The target was a DUF6457 domain-containing protein, possibly just one domain of it, and the binder was a nanobody.

Target sequence: MTVMDDWVTAACAELDLDPAEVSVPMVLDLAKDVAHQVLRPGAPVSAYLLGVAVGRGADPAATAARLSRLAGSWPVELDGTAPTG

Starting nanobody: QVQLQESGGGLVEAGGSLRLSCLGSGLTIKYYKMGWFRQAPGKEREFVASIRSGDGATNYADSVKGRFTISRDNAKNTVYLQMSSLKPEDTAVYYCAGKSGYEPQVWGQGTQVTVSS

Here is the predicted structure of the unmutated complex.
């Protein structure tokens, strides 16, 4: 078991949640998509938004995919005059 | 710090083809909007092509449409510029660039492409 597995198990017990209902890889993939394509602090905020939506009945995988697609299409522009450093 | 390294430049005759590569190190290009710019002697750096991180949507300068193709290979962490039907006016230093969200844009050092008559 990894330190992440141990943490999630303990955190789920504290919150009276079933760890079998939690997909760490799914949440980490969403966090990476947002951190890299939008902004780093957006990653924990998006994970929270996913949890809120799921708690209201949204499908976890579908909701994470929607947010990841939004992150991937987030407006980013290359600037030919941008500083080199 | 992230770094980009271009390669594949050289001397080529007009009408010829050349493929430029841009290898990322310290970064994962699948999250980056990647692009190519070029600068001829005495001229300003100009946009050539770009490829978006998510859906891979491409965009090209009018002067290269139909002749150049940008692509990426996320497994090799590399972006390509396939250049065909080269003309002397394509002679320039070609620079790879990448941008990820609000982080500062990254540039390569450039690779020289020279198209002879």
């Amino acid at each position: 078991m990894t330190v992440m597995d141990d943490w999630v198990t303990a955190a789920c017990a504290e919150l009276d949640l079933d760890p079998a209902e939690v997909s760490v890889p799914m949440v980490l993939d969403l966090a990476k998509d947002v951190a890299h394509q939008v902004l780093r602090p957006g990653a924990p905020v998006s994970a929270y938004l996913l949890g809120v939506a799921v708690g209201r009945g949204a499908d976890p995988a579908a909701t994470a995919a929607r947010l990841s697609r939004l992150a991937g299409s987030w407006p980013v522009e290359l600037d030919g005059t941008a500083p080199t450093g | 710090q992230v770094q980009l390294q271009e390669s594949g430049g050289g001397l080529v005759e007009a009408g010829g083809s050349l493929r430029l590569s841009c290898l990322g190190s310290g970064l994962t290009i699948k999250y980056y909007k990647m692009g190519w710019f070029r600068q001829a002697p005495g001229k300003e750096r100009e946009f050539v092509a770009s490829i978006r991180s998510g859906d891979g949507a491409t965009n090209y300068a009018d002067s290269v449409k139909g002749r150049f193709t940008i692509s990426r290979d996320n497994a090799k962490n590399t972006v390509y510029l396939q250049m065909s039907s080269l003309k002397p006016e394509d002679t320039a230093v070609y620079y790879c660039a990448g941008k990820s969200g609000y982080e500062p844009q990254v540039w390569g050092q450039g690779t020289q492409v020279t198209v002879s008559s």

Numbering is sequential along each chain and follows no antibody scheme. The site joined a helical stretch around target H36 and Q37 to a loop running through target V76, L78 and G80. Binder Y31 and CDR3 met the helix, while binder K33, F37, K99, Q105 and W107 lay along the loop. Every structure and outcome here was computed, and none was tested experimentally. Each mutant was compared with its parent, the best design up to that point.

## Position 33

K33->V, in CDR1, ranked about level with the parent and was not kept. Valine still packed against target V76 and L78 but could not reproduce lysine's hydrogen bond to the V76 backbone. Binder R52 picked up bonds to the target's W74 and V76 backbone, which may have compensated.

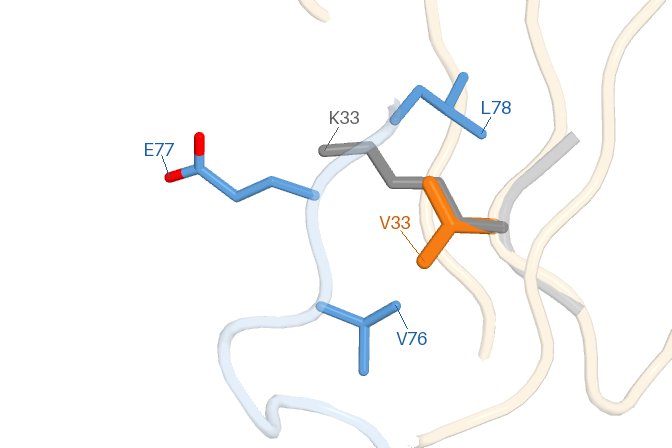
K33->V beside target V76, E77 and L78, with the old side chain gray, the new one orange and target residues blue. The close-ups each come from a single predicted structure, whose polar contacts are dashed; the description keeps to bonds found in a majority of the models.

## Positions 53 and 101

S53->A with G101->K ranked worse, and no reliable pose emerged. Alanine removed the CDR2 hydroxyl that had bonded to target Q37. Lysine added bulk where a CDR3 glycine had skimmed target H36 to V38. Either change could have been responsible.

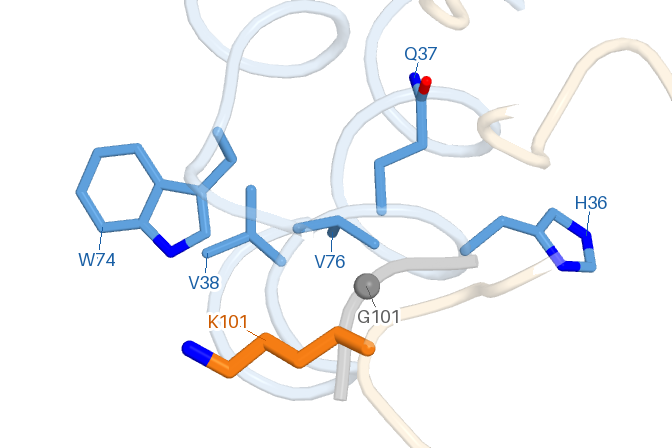
G101->K with target H36, Q37, V38, W74 and V76.

## Position 102

The calculation favored Y102->Q, which became the parent. This CDR3 tyrosine had packed on target L39 and made a backbone hydrogen bond with V38, whereas glutamine only grazed them. The contacts did not explain the gain.

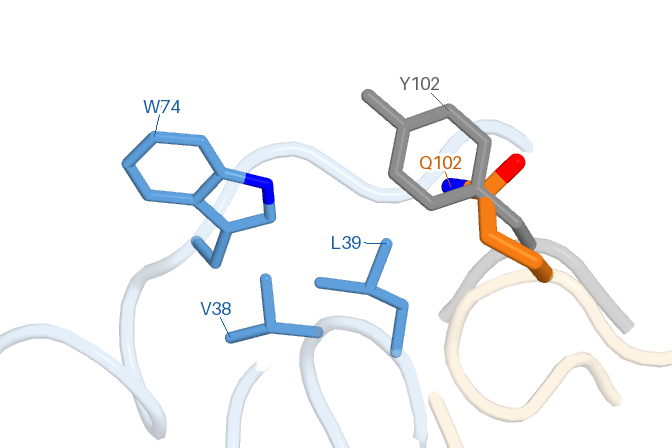
Y102->Q with target V38, L39 and W74.

## Positions 53 and 101 again

S53->Y with G101->V ranked far worse and left the pose uncertain. In the parent, S53 bonded to target Q37, and G101 lay backbone to backbone with target H36. That close approach may leave no room for valine or lysine, though position 53 changed alongside both.

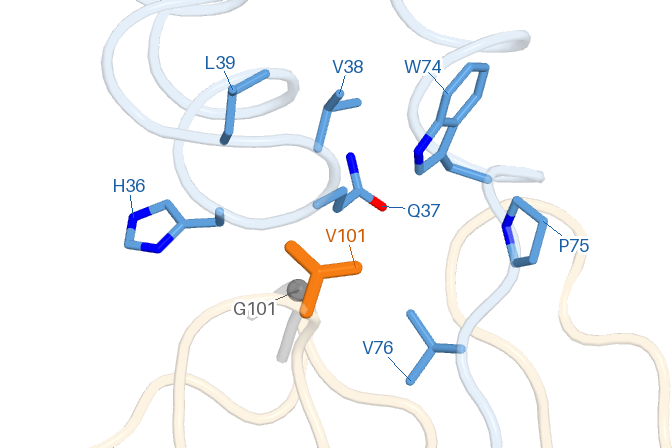
G101->V with target H36 to L39 and W74 to V76.

## Positions 99 and 103

K99->R with E103->D, both in CDR3, ranked better and was carried forward. Arginine kept the packing on target V76 and added a hydrogen bond to the E77 backbone, while the shorter acid preserved the salt bridge with target R40. CDR2 also gained contacts, with R52 bonding to target S73 and G54 to target Q37. Neither mutation could be credited alone.

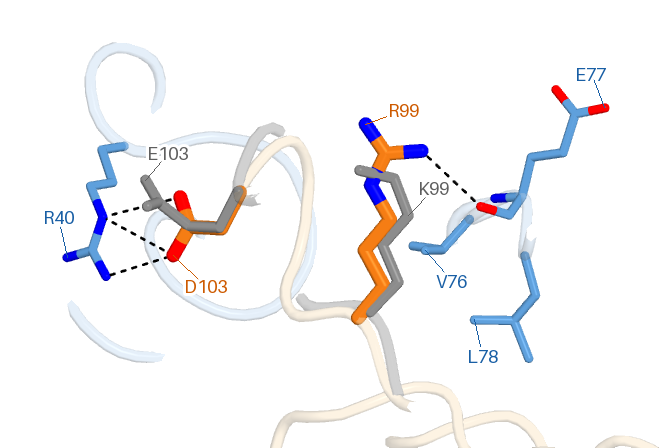
K99->R and E103->D with target R40, V76, E77 and L78.

## Position 53

S53->H was favored and joined the parent. Serine had bonded to and packed on target Q37. Histidine gave up that bond but packed on target Q37, G72 and V76 and hydrogen-bonded to the backbone of A71 and W74. Its polar ring probably helped by bridging these parts of the site, although binder G54 lost its backbone bond with target G72.

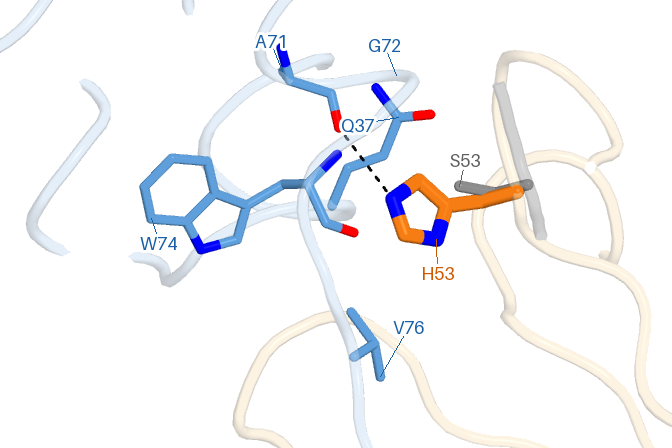
S53->H with target Q37, A71, G72, W74 and V76.

## Position 53 again

H53->L ranked worse. Leucine, unable to form histidine's side-chain hydrogen bonds, held no lasting contact with the target, and binder R52 lost its bond to target S73. Hydrophobic bulk alone seemed insufficient here.

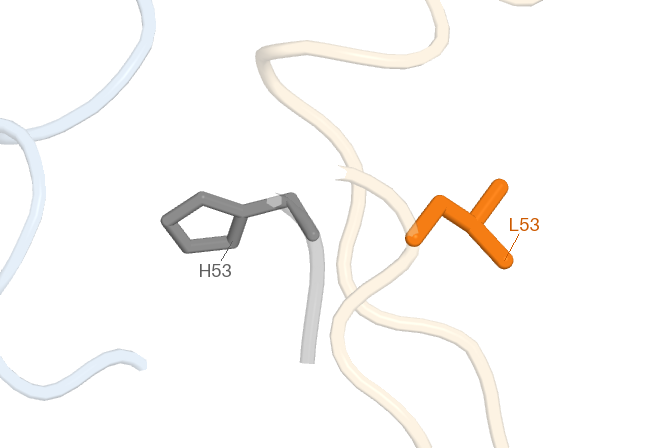
H53->L, with the old binder laid onto the new pose and no target residue close enough to draw.

## Position 54

The calculation strongly disfavored G54->S. Glycine's backbone had bonded to target Q37, and serine bonded to the target's G72 backbone instead. Binder R52 let go of target S73, and H53 lost its bond to target A71. This CDR2 turn may need glycine's small size or backbone freedom.

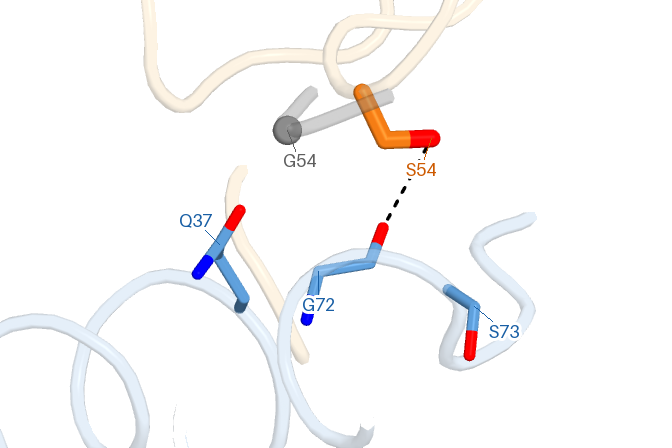
G54->S with target Q37, G72 and S73.

## Positions 52 and 55

R52->K with D55->G ranked far worse. Both original CDR2 residues had packed on target S73, with R52 bonding to its backbone and D55 to that of G72. Lysine only brushed the target and glycine made no stable contact. Binder H53 also lost its hold on target A71 and G72.

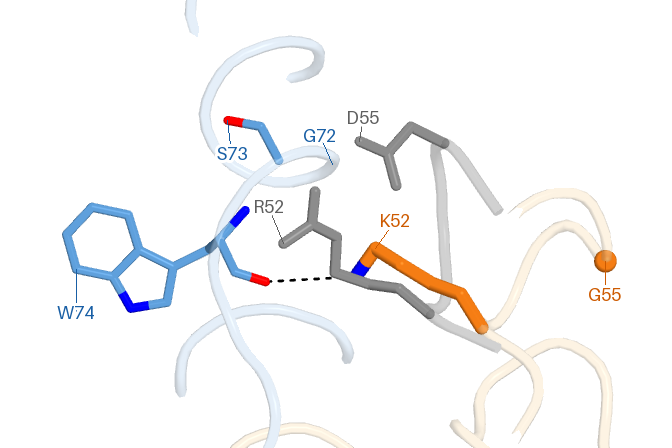
R52->K and D55->G with target G72, S73 and W74.

## Position 55

D55->G alone was also strongly disfavored, so it sufficed for a large drop. The position again lost target G72 and S73, and binder H53 lost target A71 and G72, despite new backbone partners for binder R52. Aspartate's bond had come from its main chain, so its side chain probably helped by holding the turn in shape.

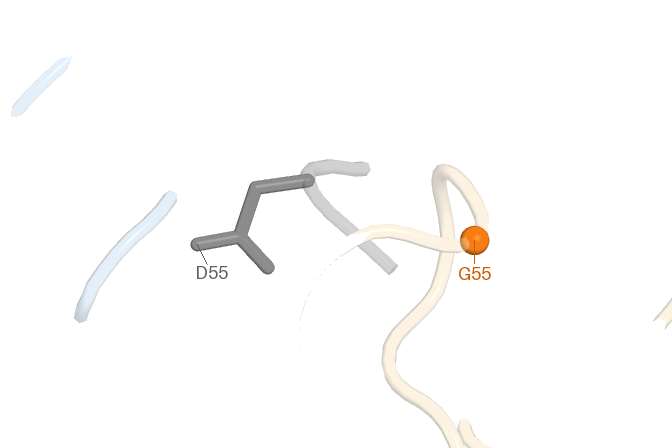
D55->G, with the old binder laid onto the new pose and no target residue near enough to show.

## Positions 54 and 100

G54->L with S100->D ranked far worse. Leucine packed on target Q37 and G72 in place of glycine's hydrogen bond. In CDR3, aspartate traded serine's bond to the target's H36 backbone for other H36 contacts and a salt bridge with R40. Binder R52 lost target S73, as it had with serine at 54, hinting at a disturbed turn.

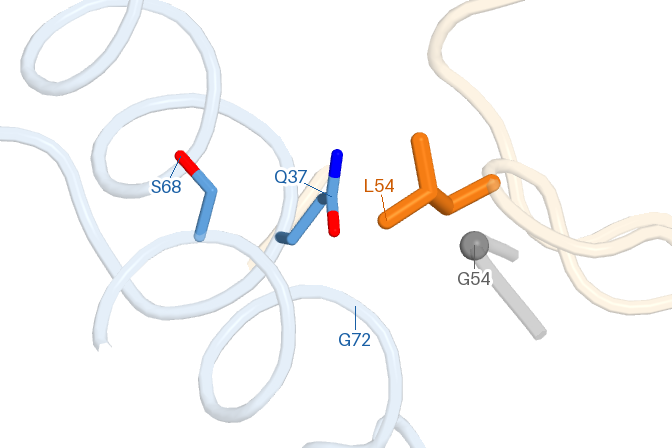
G54->L with target Q37, S68 and G72.

## Positions 54 and 55

G54->Q with D55->S was heavily disfavored. Glutamine bonded to target D33 in place of glycine's link to Q37, and serine kept none of aspartate's contacts with target G72 and S73. Binder R52 again left target S73, consistent with a turn sensitive to substitution.

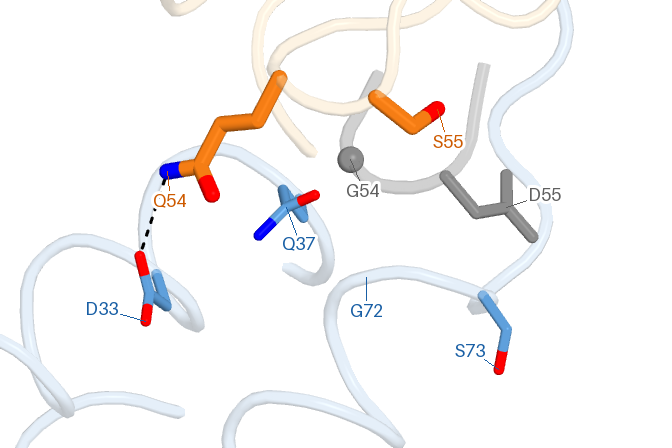
G54->Q and D55->S with target D33, Q37, G72 and S73.

## Positions 29 and 34

I29->F with M34->L ranked better, and both were kept. In these CDR1 positions, 29 made no steady target contact and 34 only grazed target L78, before and after. Binder Y31, however, gained packing and a hydrogen bond with target D33. The pair may have repositioned CDR1 from within.

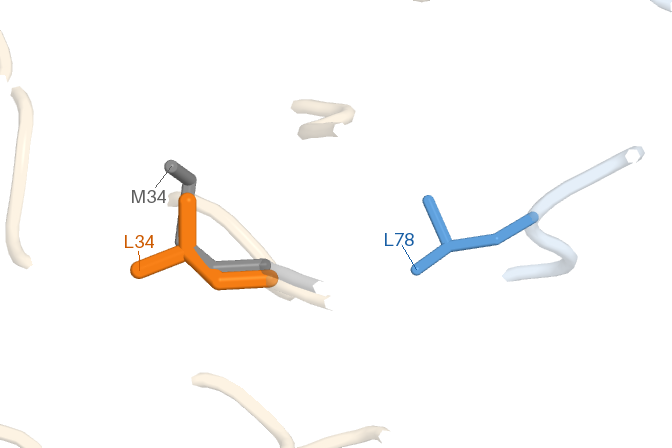
M34->L with target L78.

## Positions 52 and 53

The calculation disfavored R52->K with H53->L. Lysine exchanged arginine's hold on target S73 for bonds to the G72 and W74 backbone and packing on V76. Leucine again retained none of histidine's contacts, and binder D55 lost its bond with target G72. Lysine's own effect remained unclear.

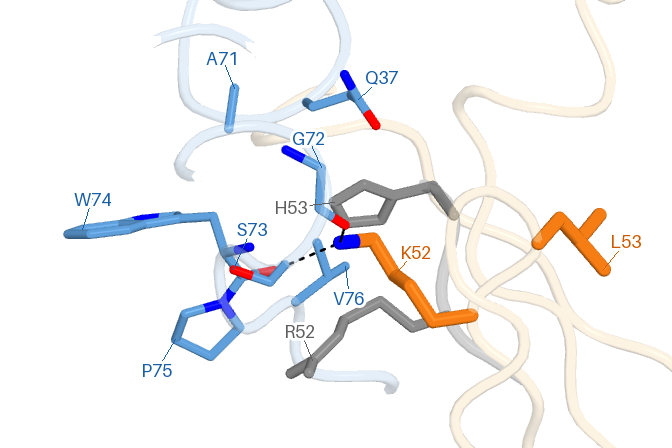
R52->K and H53->L with target Q37 and A71 to V76.

## Position 98

G98->P ranked far worse, with no dependable pose. Glycine had scarcely reached target L78, so lost contact was an unlikely cause. Proline restricts the backbone and may have distorted the base of CDR3.

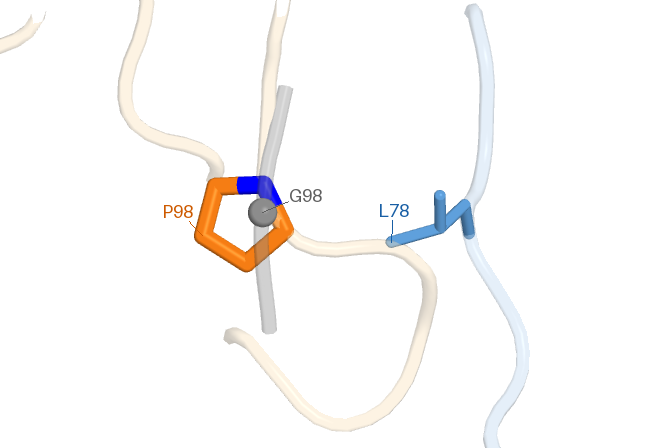
G98->P beside target L78, with the mutant laid onto the parent's pose.

## Positions 31 and 50

Y31->R with S50->T was strongly disfavored and yielded no trustworthy pose. Tyrosine had covered target K32, D33, H36 and Q37, while serine had only skirted target L78. Losing the ring seemed the likelier cause, but the mutations were not separated.

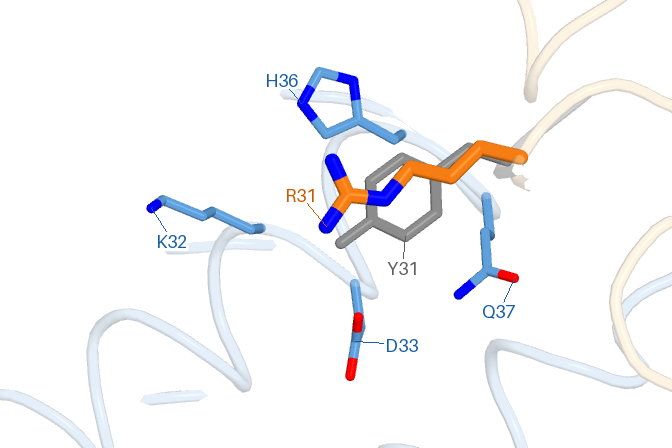
Y31->R with target K32, D33, H36 and Q37.

## Positions 98 and 100

G98->A with S100->H ranked far worse. Alanine, like glycine, hardly met target L78. Histidine packed on and bonded to target H36 but gave up serine's bond to its backbone, and binder Q102 lost packing on target L39. Extra bulk at either position may have shifted CDR3.

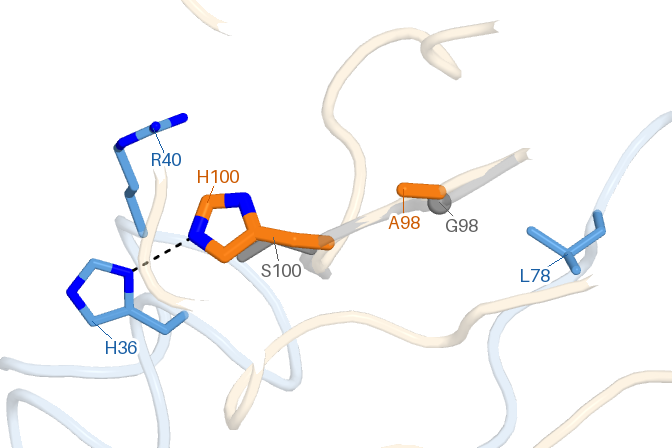
S100->H and G98->A with target H36, R40 and L78.

## Positions 31 and 100

The calculation strongly disfavored Y31->R with S100->Y. Arginine formed a salt bridge with target D33 but lacked tyrosine's broad packing on the helix. The new tyrosine packed on target H36 and Q37 without serine's backbone bond. CDR2 also lost contacts with target S73 and Q37, and the blame could not be divided.

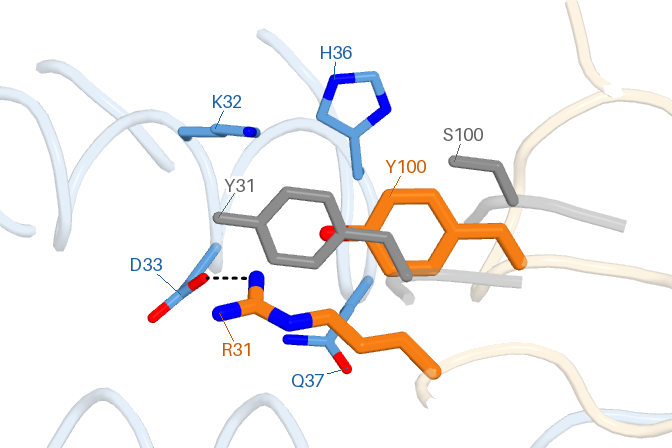
Y31->R and S100->Y with target K32, D33, H36 and Q37.

## The resulting design

The best design carried I29->F, M34->L, S53->H, K99->R, Y102->Q and E103->D. It ranked far better than the start, with a confidently predicted interface.

Final sequence: QVQLQESGGGLVEAGGSLRLSCLGSGLTFKYYKLGWFRQAPGKEREFVASIRHGDGATNYADSVKGRFTISRDNAKNTVYLQMSSLKPEDTAVYYCAGRSGQDPQVWGQGTQVTVSS

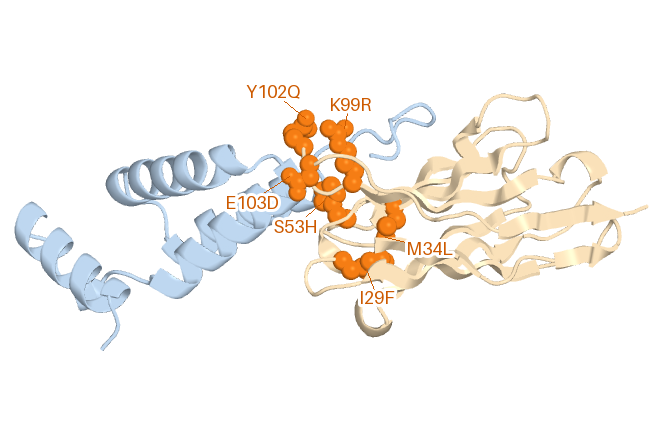
The final complex, with the target pale blue, the binder pale orange and side chains differing from the start as orange spheres.

## What the target wants

The predictions favored a binder that hydrogen-bonded to exposed target backbone while packing on both helix and loop. In CDR2, that meant a polar ring, H53, between target Q37 and A71 to V76, supported by R52, G54 and D55. On the helix, the favored designs had an aromatic Y31, small S100 and G101 against target H36, and an acid at 103 facing target R40. Binder K33 and R99 covered target V76, although valine served about equally at 33. Binder F37, Q105 and W107 lined the rest of the loop but were never varied. Away from the main contacts, F29 with L34 was favored, as was glutamine over tyrosine at 102.

The predictions argued against leucine at 53, replacing G54 or D55, and proline at 98. Mutants that replaced Y31 or enlarged 100 or 101 also ranked worse, though always with a second mutation. New salt bridges did not rescue mutants that lost the existing packing and backbone bonds.